Side-chain changes in a nanobody directed at a NifU domain protein

The target is the NIF system FeS cluster assembly NifU N-terminal domain-containing protein from Chloroflexota.

Target sequence: MYSRDVAEHFVNPRNVGTIENADGFGKASGGIRCPEDMAYVWIRVDDDRIVEITHKTLGCPVAIAASSMTCVMAENKTLEEAEGITQVLVIEALGGVPEAKADSIVAVEALRQAIADYRERGGQRSGGEV

Starting nanobody, numbered sequentially along the chain: QVQLVESGGGLVQAGGSLRLSCAASGRTSSLQIVGWFRQAPGKEREFVAAIIVEDGSPYYADSVKGRFTISRDNAKNTVYLQMNSLKPEDTAVYYCAARGAGEIGGTRPSDWKYWGQGTQVTVSS

Predicted complex (target, then binder):
Amino acid sequence: MYSRDVAEHFVNPRNVGTIENADGFGKASGGIRCPEDMAYVWIRVDDDRIVEITHKTLGCPVAIAASSMTCVMAENKTLEEAEGITQVLVIEALGGVPEAKADSIVAVEALRQAIADYRERGGQRSGGEV
Amino acid sequence: QVQLVESGGGLVQAGGSLRLSCAASGRTSSLQIVGWFRQAPGKEREFVAAIIVEDGSPYYADSVKGRFTISRDNAKNTVYLQMNSLKPEDTAVYYCAARGAGEIGGTRPSDWKYWGQGTQVTVSS
Repeated sequence: MYSRDVAEHFVNPRNVGTIENADGFGKASGGIRCPEDMAYVWIRVDDDRIVEITHKTLGCPVAIAASSMTCVMAENKTLEEAEGITQVLVIEALGGVPEAKADSIVAVEALRQAIADYRERGGQRSGGEV
Repeated sequence: QVQLVESGGGLVQAGGSLRLSCAASGRTSSLQIVGWFRQAPGKEREFVAAIIVEDGSPYYADSVKGRFTISRDNAKNTVYLQMNSLKPEDTAVYYCAARGAGEIGGTRPSDWKYWGQGTQVTVSS
């Protein structure tokens, strides 16, 4: 039986969608054992802060609920704060997940990829550098 | 393609109980969540309850929490809504709805892909 927060975030996931002209984009899968679990994350950044974040997630209820919670936790955070979000923190925020489903927390890596994508596009290397 | 057929509606006195059924047929293996909405006269269709197909975990709207119980019989592809302590405010057409894996989620009617035709529940005072 899933926790109350897993069920709620699966039934009514937050931040579902895409971002037109996103500042960063990332994707991640559940790896070899969970290849059907896939999360896509878009971010918009203003002054080193995630001002908009969305996801689209394919997979089990835990994968979708975790993507929802990851986005809630990252919203309005600085990039450094968002990089501090871990699988363990997401699991705790959801009130726990079955051990067999822990590898379904794929949005954390997708978020890190989105932040990396933003930095590779030169988002934080300000015009003050010479 | 999925078809949903509701049954079990009717007239009941306030304080009474009623059990709705939703039989699913077709490509039901694609379904991840099955739920209930209701629409009172002159009001918008509103979310009531849902059940996660994989493990039977329920989720309820605040207005029915503690009074309604959603359950599923996996062998029959049937979802039940047990409605207890019924109030005149519960009078509505009740609709079964479902959506598949990876679909955009939410509790708005537009977030759900498959719909039944509805069953009338009337609660007299």

All structures here are computed models, and the binding outcomes drawn from them are predictions, not measurements.

The first variant, D55L/Y59K in CDR2, is predicted to diminish binding greatly. Originally, D55 hydrogen-bonds to the backbone of target Y2, and Y59 rests against target E8 and V11. Leucine's side chain cannot make that bond, and lysine lacks tyrosine's broad ring, but the variant cannot be placed reliably enough to confirm either explanation. The starting design is kept.

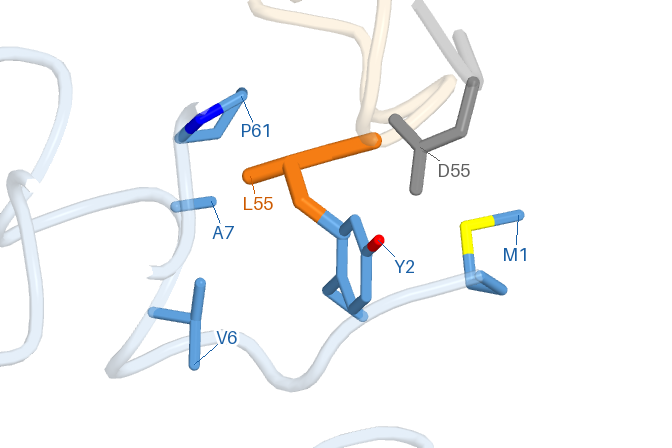
D55L near target M1 and Y2, with the old side chain gray, the new one orange and target residues blue. In every panel, a dashed line is a polar contact in that particular model; some don't hold up in repeat predictions, and the text doesn't count them.

With D55G/T107I, predicted affinity rises. Glycine gives up the bond to target Y2 and only grazes M1, so that bond appears dispensable. In CDR3, isoleucine lies against target N12 as threonine did, but offers more nonpolar surface. The contacts do not reveal which change helps; both enter the best design so far.

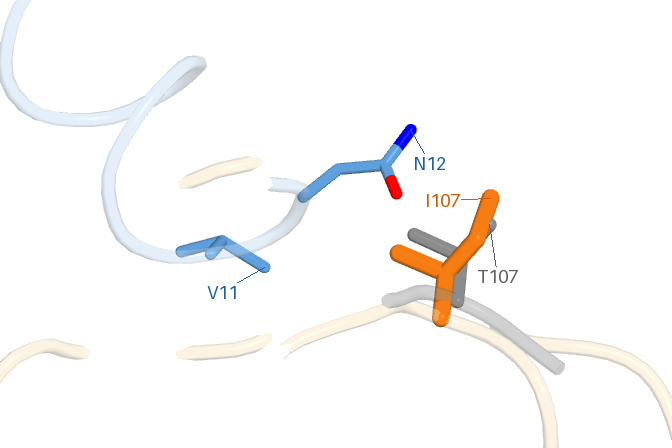
T107I beside target V11 and N12.

S57V/G105D sharply lowers predicted affinity. Valine touches target Y2 but lacks the hydroxyl that bonded to its backbone. D105 brings a charge to the edge of target P13 and V16, neither of which can balance it. Either cost could be responsible, and neither change is kept.

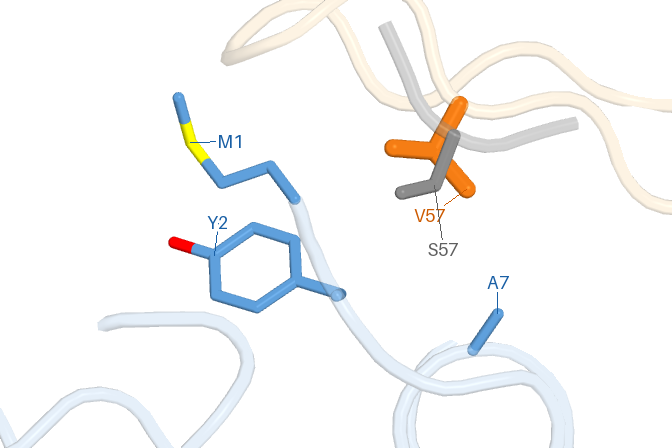
S57V with target M1, Y2 and A7.

For I52V/P58R, predicted affinity falls steeply. I52 in CDR2 spans target Y2, A7 and F10, whereas the shorter valine no longer reaches A7. Arginine finds no lasting partner where proline brushed target A7. A looser hydrophobic fit or the loss of proline's rigidity may explain the result.

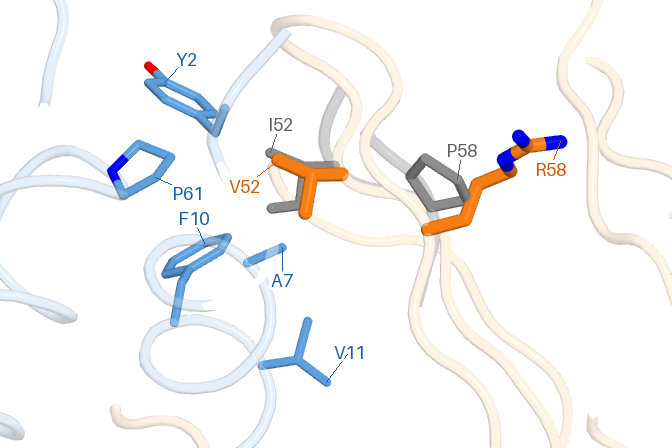
I52V/P58R near target Y2, A7 and F10.

S57W/I107P is predicted to diminish binding substantially. Tryptophan spreads over target M1, Y2, S3 and A7, and proline reaches target P13 and V16 as well as N12. However, the hydrogen bonds from binder S57 and R99 to the backbone of target Y2 and V11, respectively, disappear, and binder I52 loses Y2. Wider coverage seems a poor exchange for these interactions.

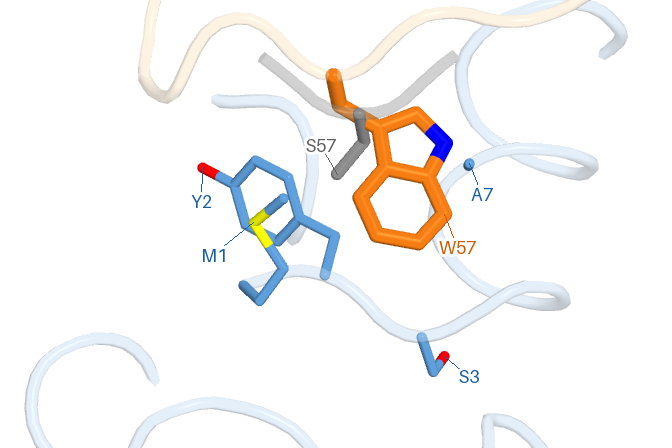
S57W with target M1, Y2, S3 and A7.

I33A/G105P is predicted to boost binding and becomes the best design so far. In CDR1, alanine surrenders most of isoleucine's contact with target F10 and V11. Proline, however, settles against target F10, P13 and I64, where glycine made only glancing contact, and binder A50 and I107 now meet target V11. The ring plausibly adds nonpolar surface while stiffening CDR3, though its contribution is not isolated.

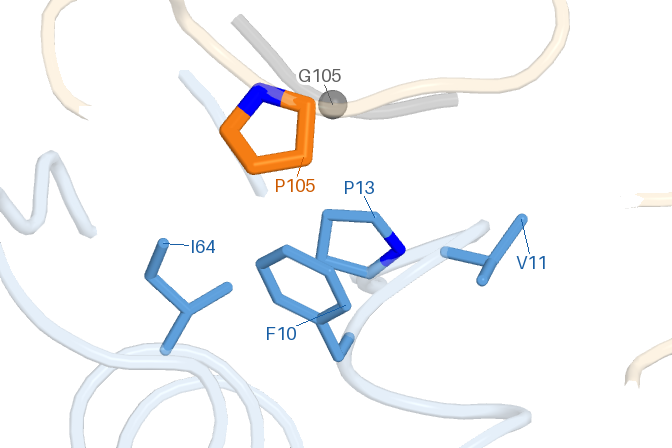
G105P among target F10, V11, P13 and I64.

Q32F/E54W brings a large fall in predicted affinity. Q32 had hydrogen-bonded to the backbone of target G59, while E54 bonded to target Y2 and formed a salt bridge with K101. No dependable arrangement emerges for the variant, but the aromatic replacements are unlikely to reproduce these polar links.

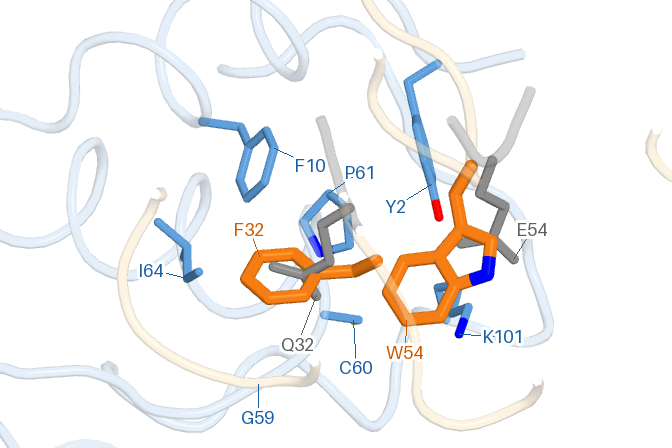
Q32F/E54W near target Y2, F10, G59 and K101.

Under G106I/I107M, predicted binding diminishes greatly. The backbone of G106 had bonded to that of target V11, with I107 lying against target V11 and N12. A branched side chain may obstruct so close an approach, although the new contacts are too uncertain to tell.

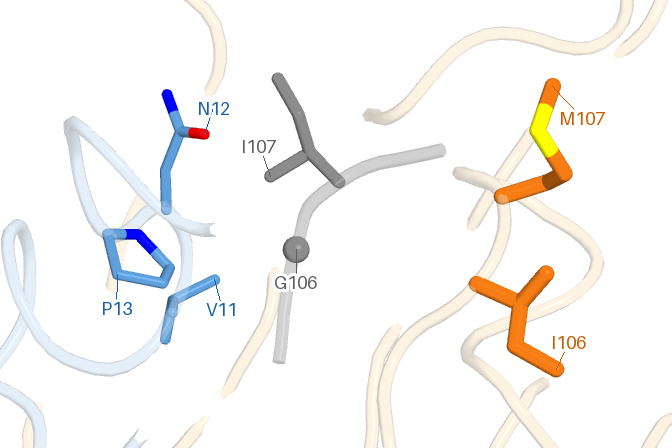
G106I/I107M laid onto the earlier design's pose, with target V11, N12 and P13.

Predicted affinity falls with Q32R/I104V. Arginine preserves the hydrogen bond to the backbone of target G59 but loses glutamine's contact with F10. Valine, like isoleucine before it, only skims target V16. The lost aromatic contact is a plausible cause, suggesting that Q32 supplies fit as well as a bond.

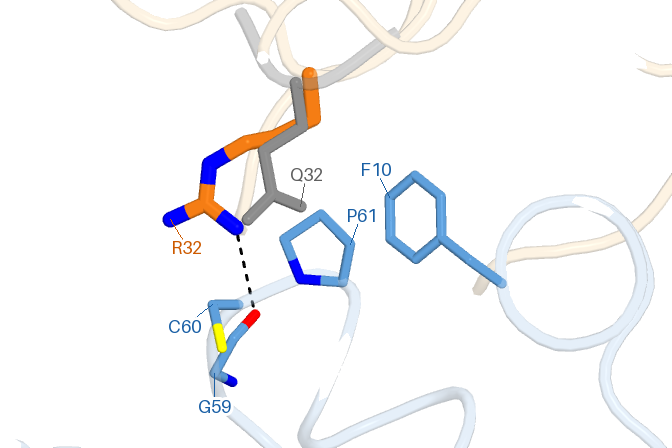
Q32R with target F10, G59, C60 and P61.

G102S/E103M raises predicted affinity. Neither original residue had a stable partner on the target. Methionine now lies across target strand residues Y40, K56, T57 and L58, while serine lightly touches target T57, L58 and I64. A flexible, uncharged chain probably suits the ring and aliphatic surfaces there better than glutamate. Although binder G106 loses its bond to target V11, the pair joins the best design so far.

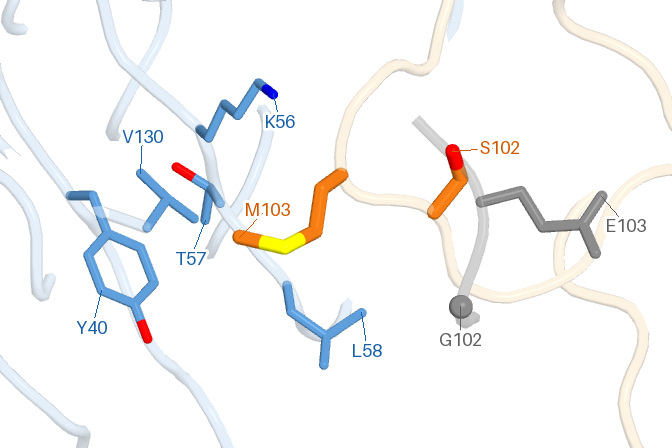
G102S/E103M near target Y40, K56, T57 and L58, with the old binder laid onto the new pose.

A50D/I52L is predicted to diminish binding severely. A50 had sat against target V11, and I52 against target Y2, A7 and F10. Aspartate may bury an unpaired charge, and leucine's different branching may fit poorly, but the model offers no trustworthy placement to check.

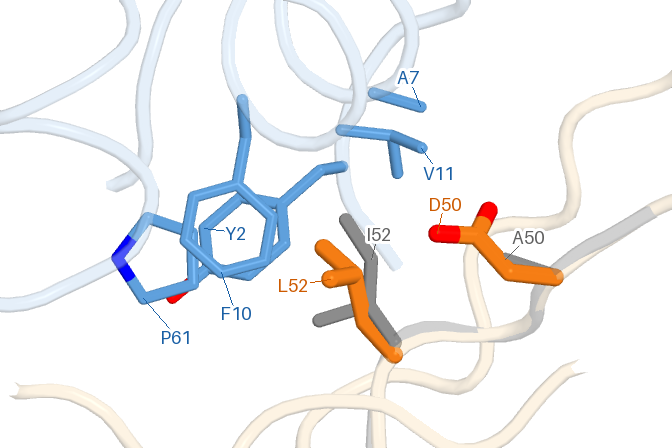
A50D/I52L laid onto the earlier design's pose, with target Y2, A7, F10 and V11.

After E54D/G55L, predicted affinity is far lower. The shorter aspartate keeps the salt bridge to target K101 and meets P61, but no longer bonds to or rests on Y2. Leucine exchanges glycine's faint contact with target M1 for equally faint ones around V6 and P61. Binder I52 and S57 also stop resting on target Y2, suggesting that charge alone cannot hold CDR2 in place.

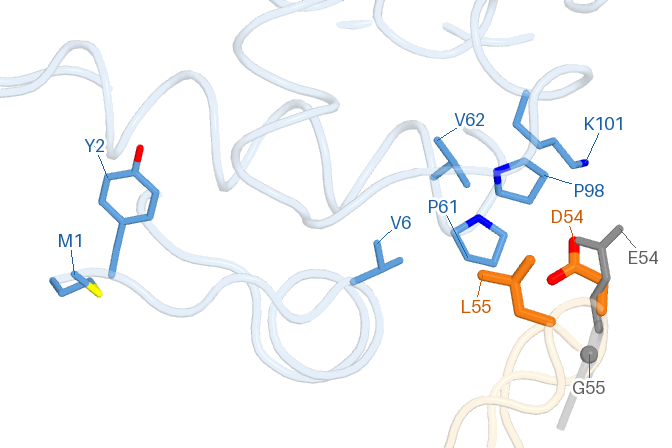
E54D/G55L near target Y2, V6, P61 and K101.

With S102R/G106A, predicted affinity drops sharply. Both original residues are small and make slight contact, S102 near target L58 and G106 near target V11 and P13. Added bulk or lost backbone freedom could matter, but the variant's position is unresolved and the contacts give no explanation.

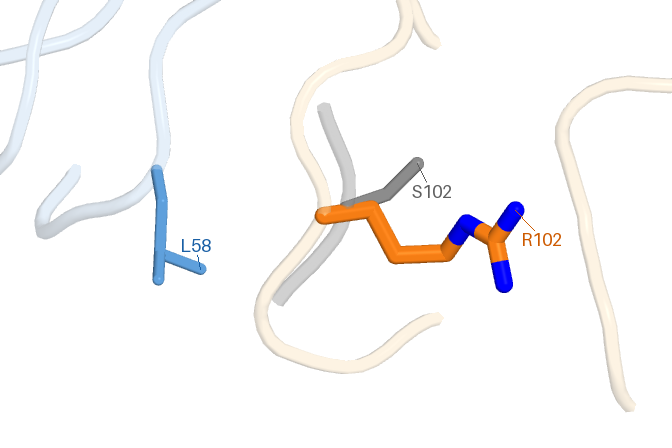
S102R beside target L58.

I52F/I107Y greatly diminishes predicted binding. I52 had fitted against target Y2, A7 and F10, and I107 against target V11 and N12. Aromatic rings may be too bulky for these sites, though no reliable complex shows where they go.

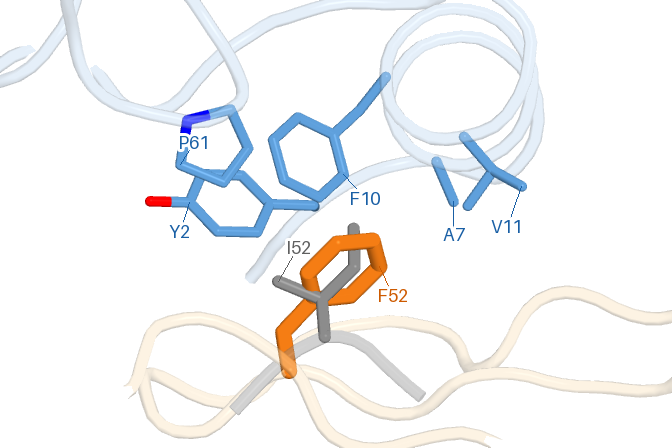
I52F with target Y2, A7 and F10.

For I52Y/S57Y, the fall in predicted affinity is large. The variant replaces both the isoleucine beside target Y2, A7 and F10 and the serine bonded to the Y2 backbone. Its geometry is uncertain, but the rings could crowd this corner, and tyrosine carries its hydroxyl much farther out than serine does.

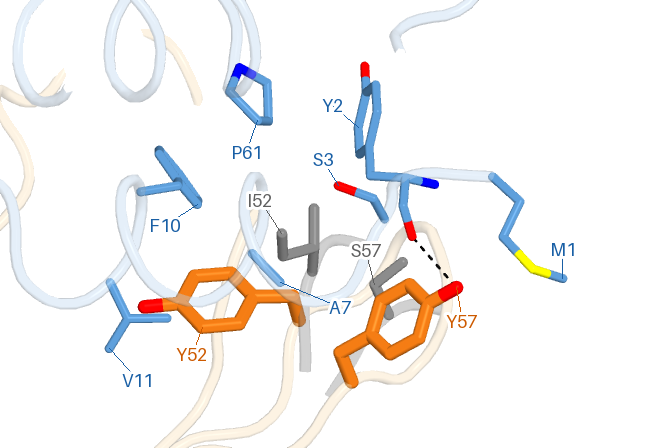
I52Y/S57Y near target M1, Y2, A7 and F10.

G55D/I107P is predicted to diminish binding. Aspartate restores the original bond to the backbone of target Y2, while proline keeps target N12 but loses V11. Binder R99, Y59 and M103 also lose some contact, and binder K65 approaches the similarly charged target R4. Both variants containing P107 fare poorly, hinting that proline distorts CDR3 here, though neither isolates it.

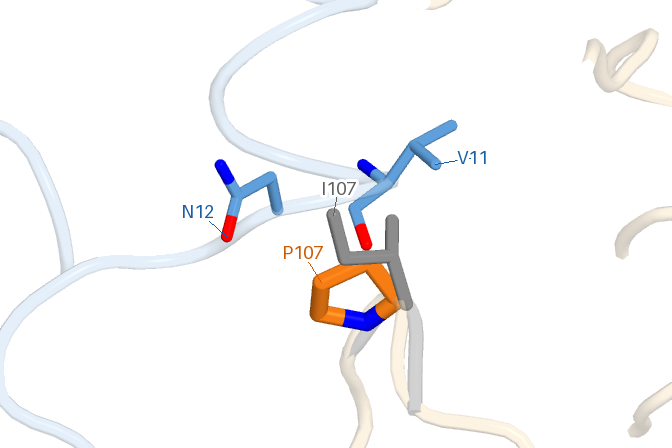
I107P beside target V11 and N12.

The best design overall carries I33A/D55G/G102S/E103M/G105P/T107I, and its predicted affinity is far above that of the starting nanobody.

Final sequence: QVQLVESGGGLVQAGGSLRLSCAASGRTSSLQAVGWFRQAPGKEREFVAAIIVEGGSPYYADSVKGRFTISRDNAKNTVYLQMNSLKPEDTAVYYCAARGASMIPGIRPSDWKYWGQGTQVTVSS

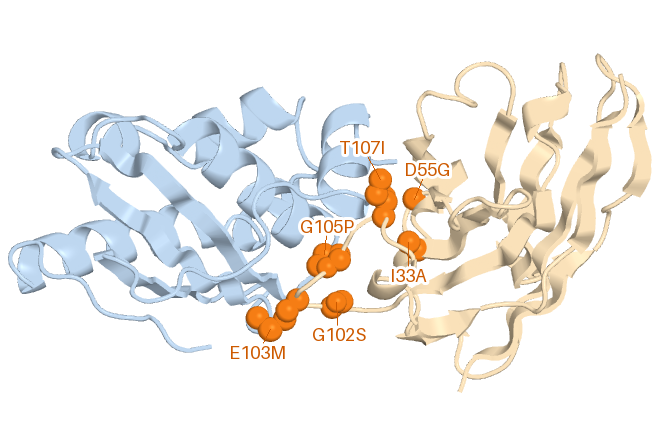
The whole final complex, with the target pale blue, the binder pale orange and side chains that differ from the start as orange spheres.

The predictions favor a binder that covers target Y2, A7, F10 and V11 with closely fitted side chains: isoleucine at binder position 52, a small nonpolar residue at 50, and the rings of F47 and Y59. Around these, they favor polar groups of suitable reach, with binder Q32, S57 and R99 bonding to the target backbone and E54 engaging both target Y2 and K101. In CDR3 the preference is largely nonpolar: M103 on the target's strands, I104 on target V16, P105 on target P13 and I64, and I107 on target V11 and N12. The gains with M103, P105 and I107 are shared with the small residues introduced alongside them, S102, A33 and G55.

Because the changes come in pairs, the cautions are inferences. The predictions disfavor reshaping binder I52, shortening E54, removing the hydrogen-bonding groups at 32, 54 or 57, placing acids at 50 or 105, enlarging S102 or G106, and replacing I107. New contact appears to help when it extends the interface while preserving the fit around target Y2 and F10.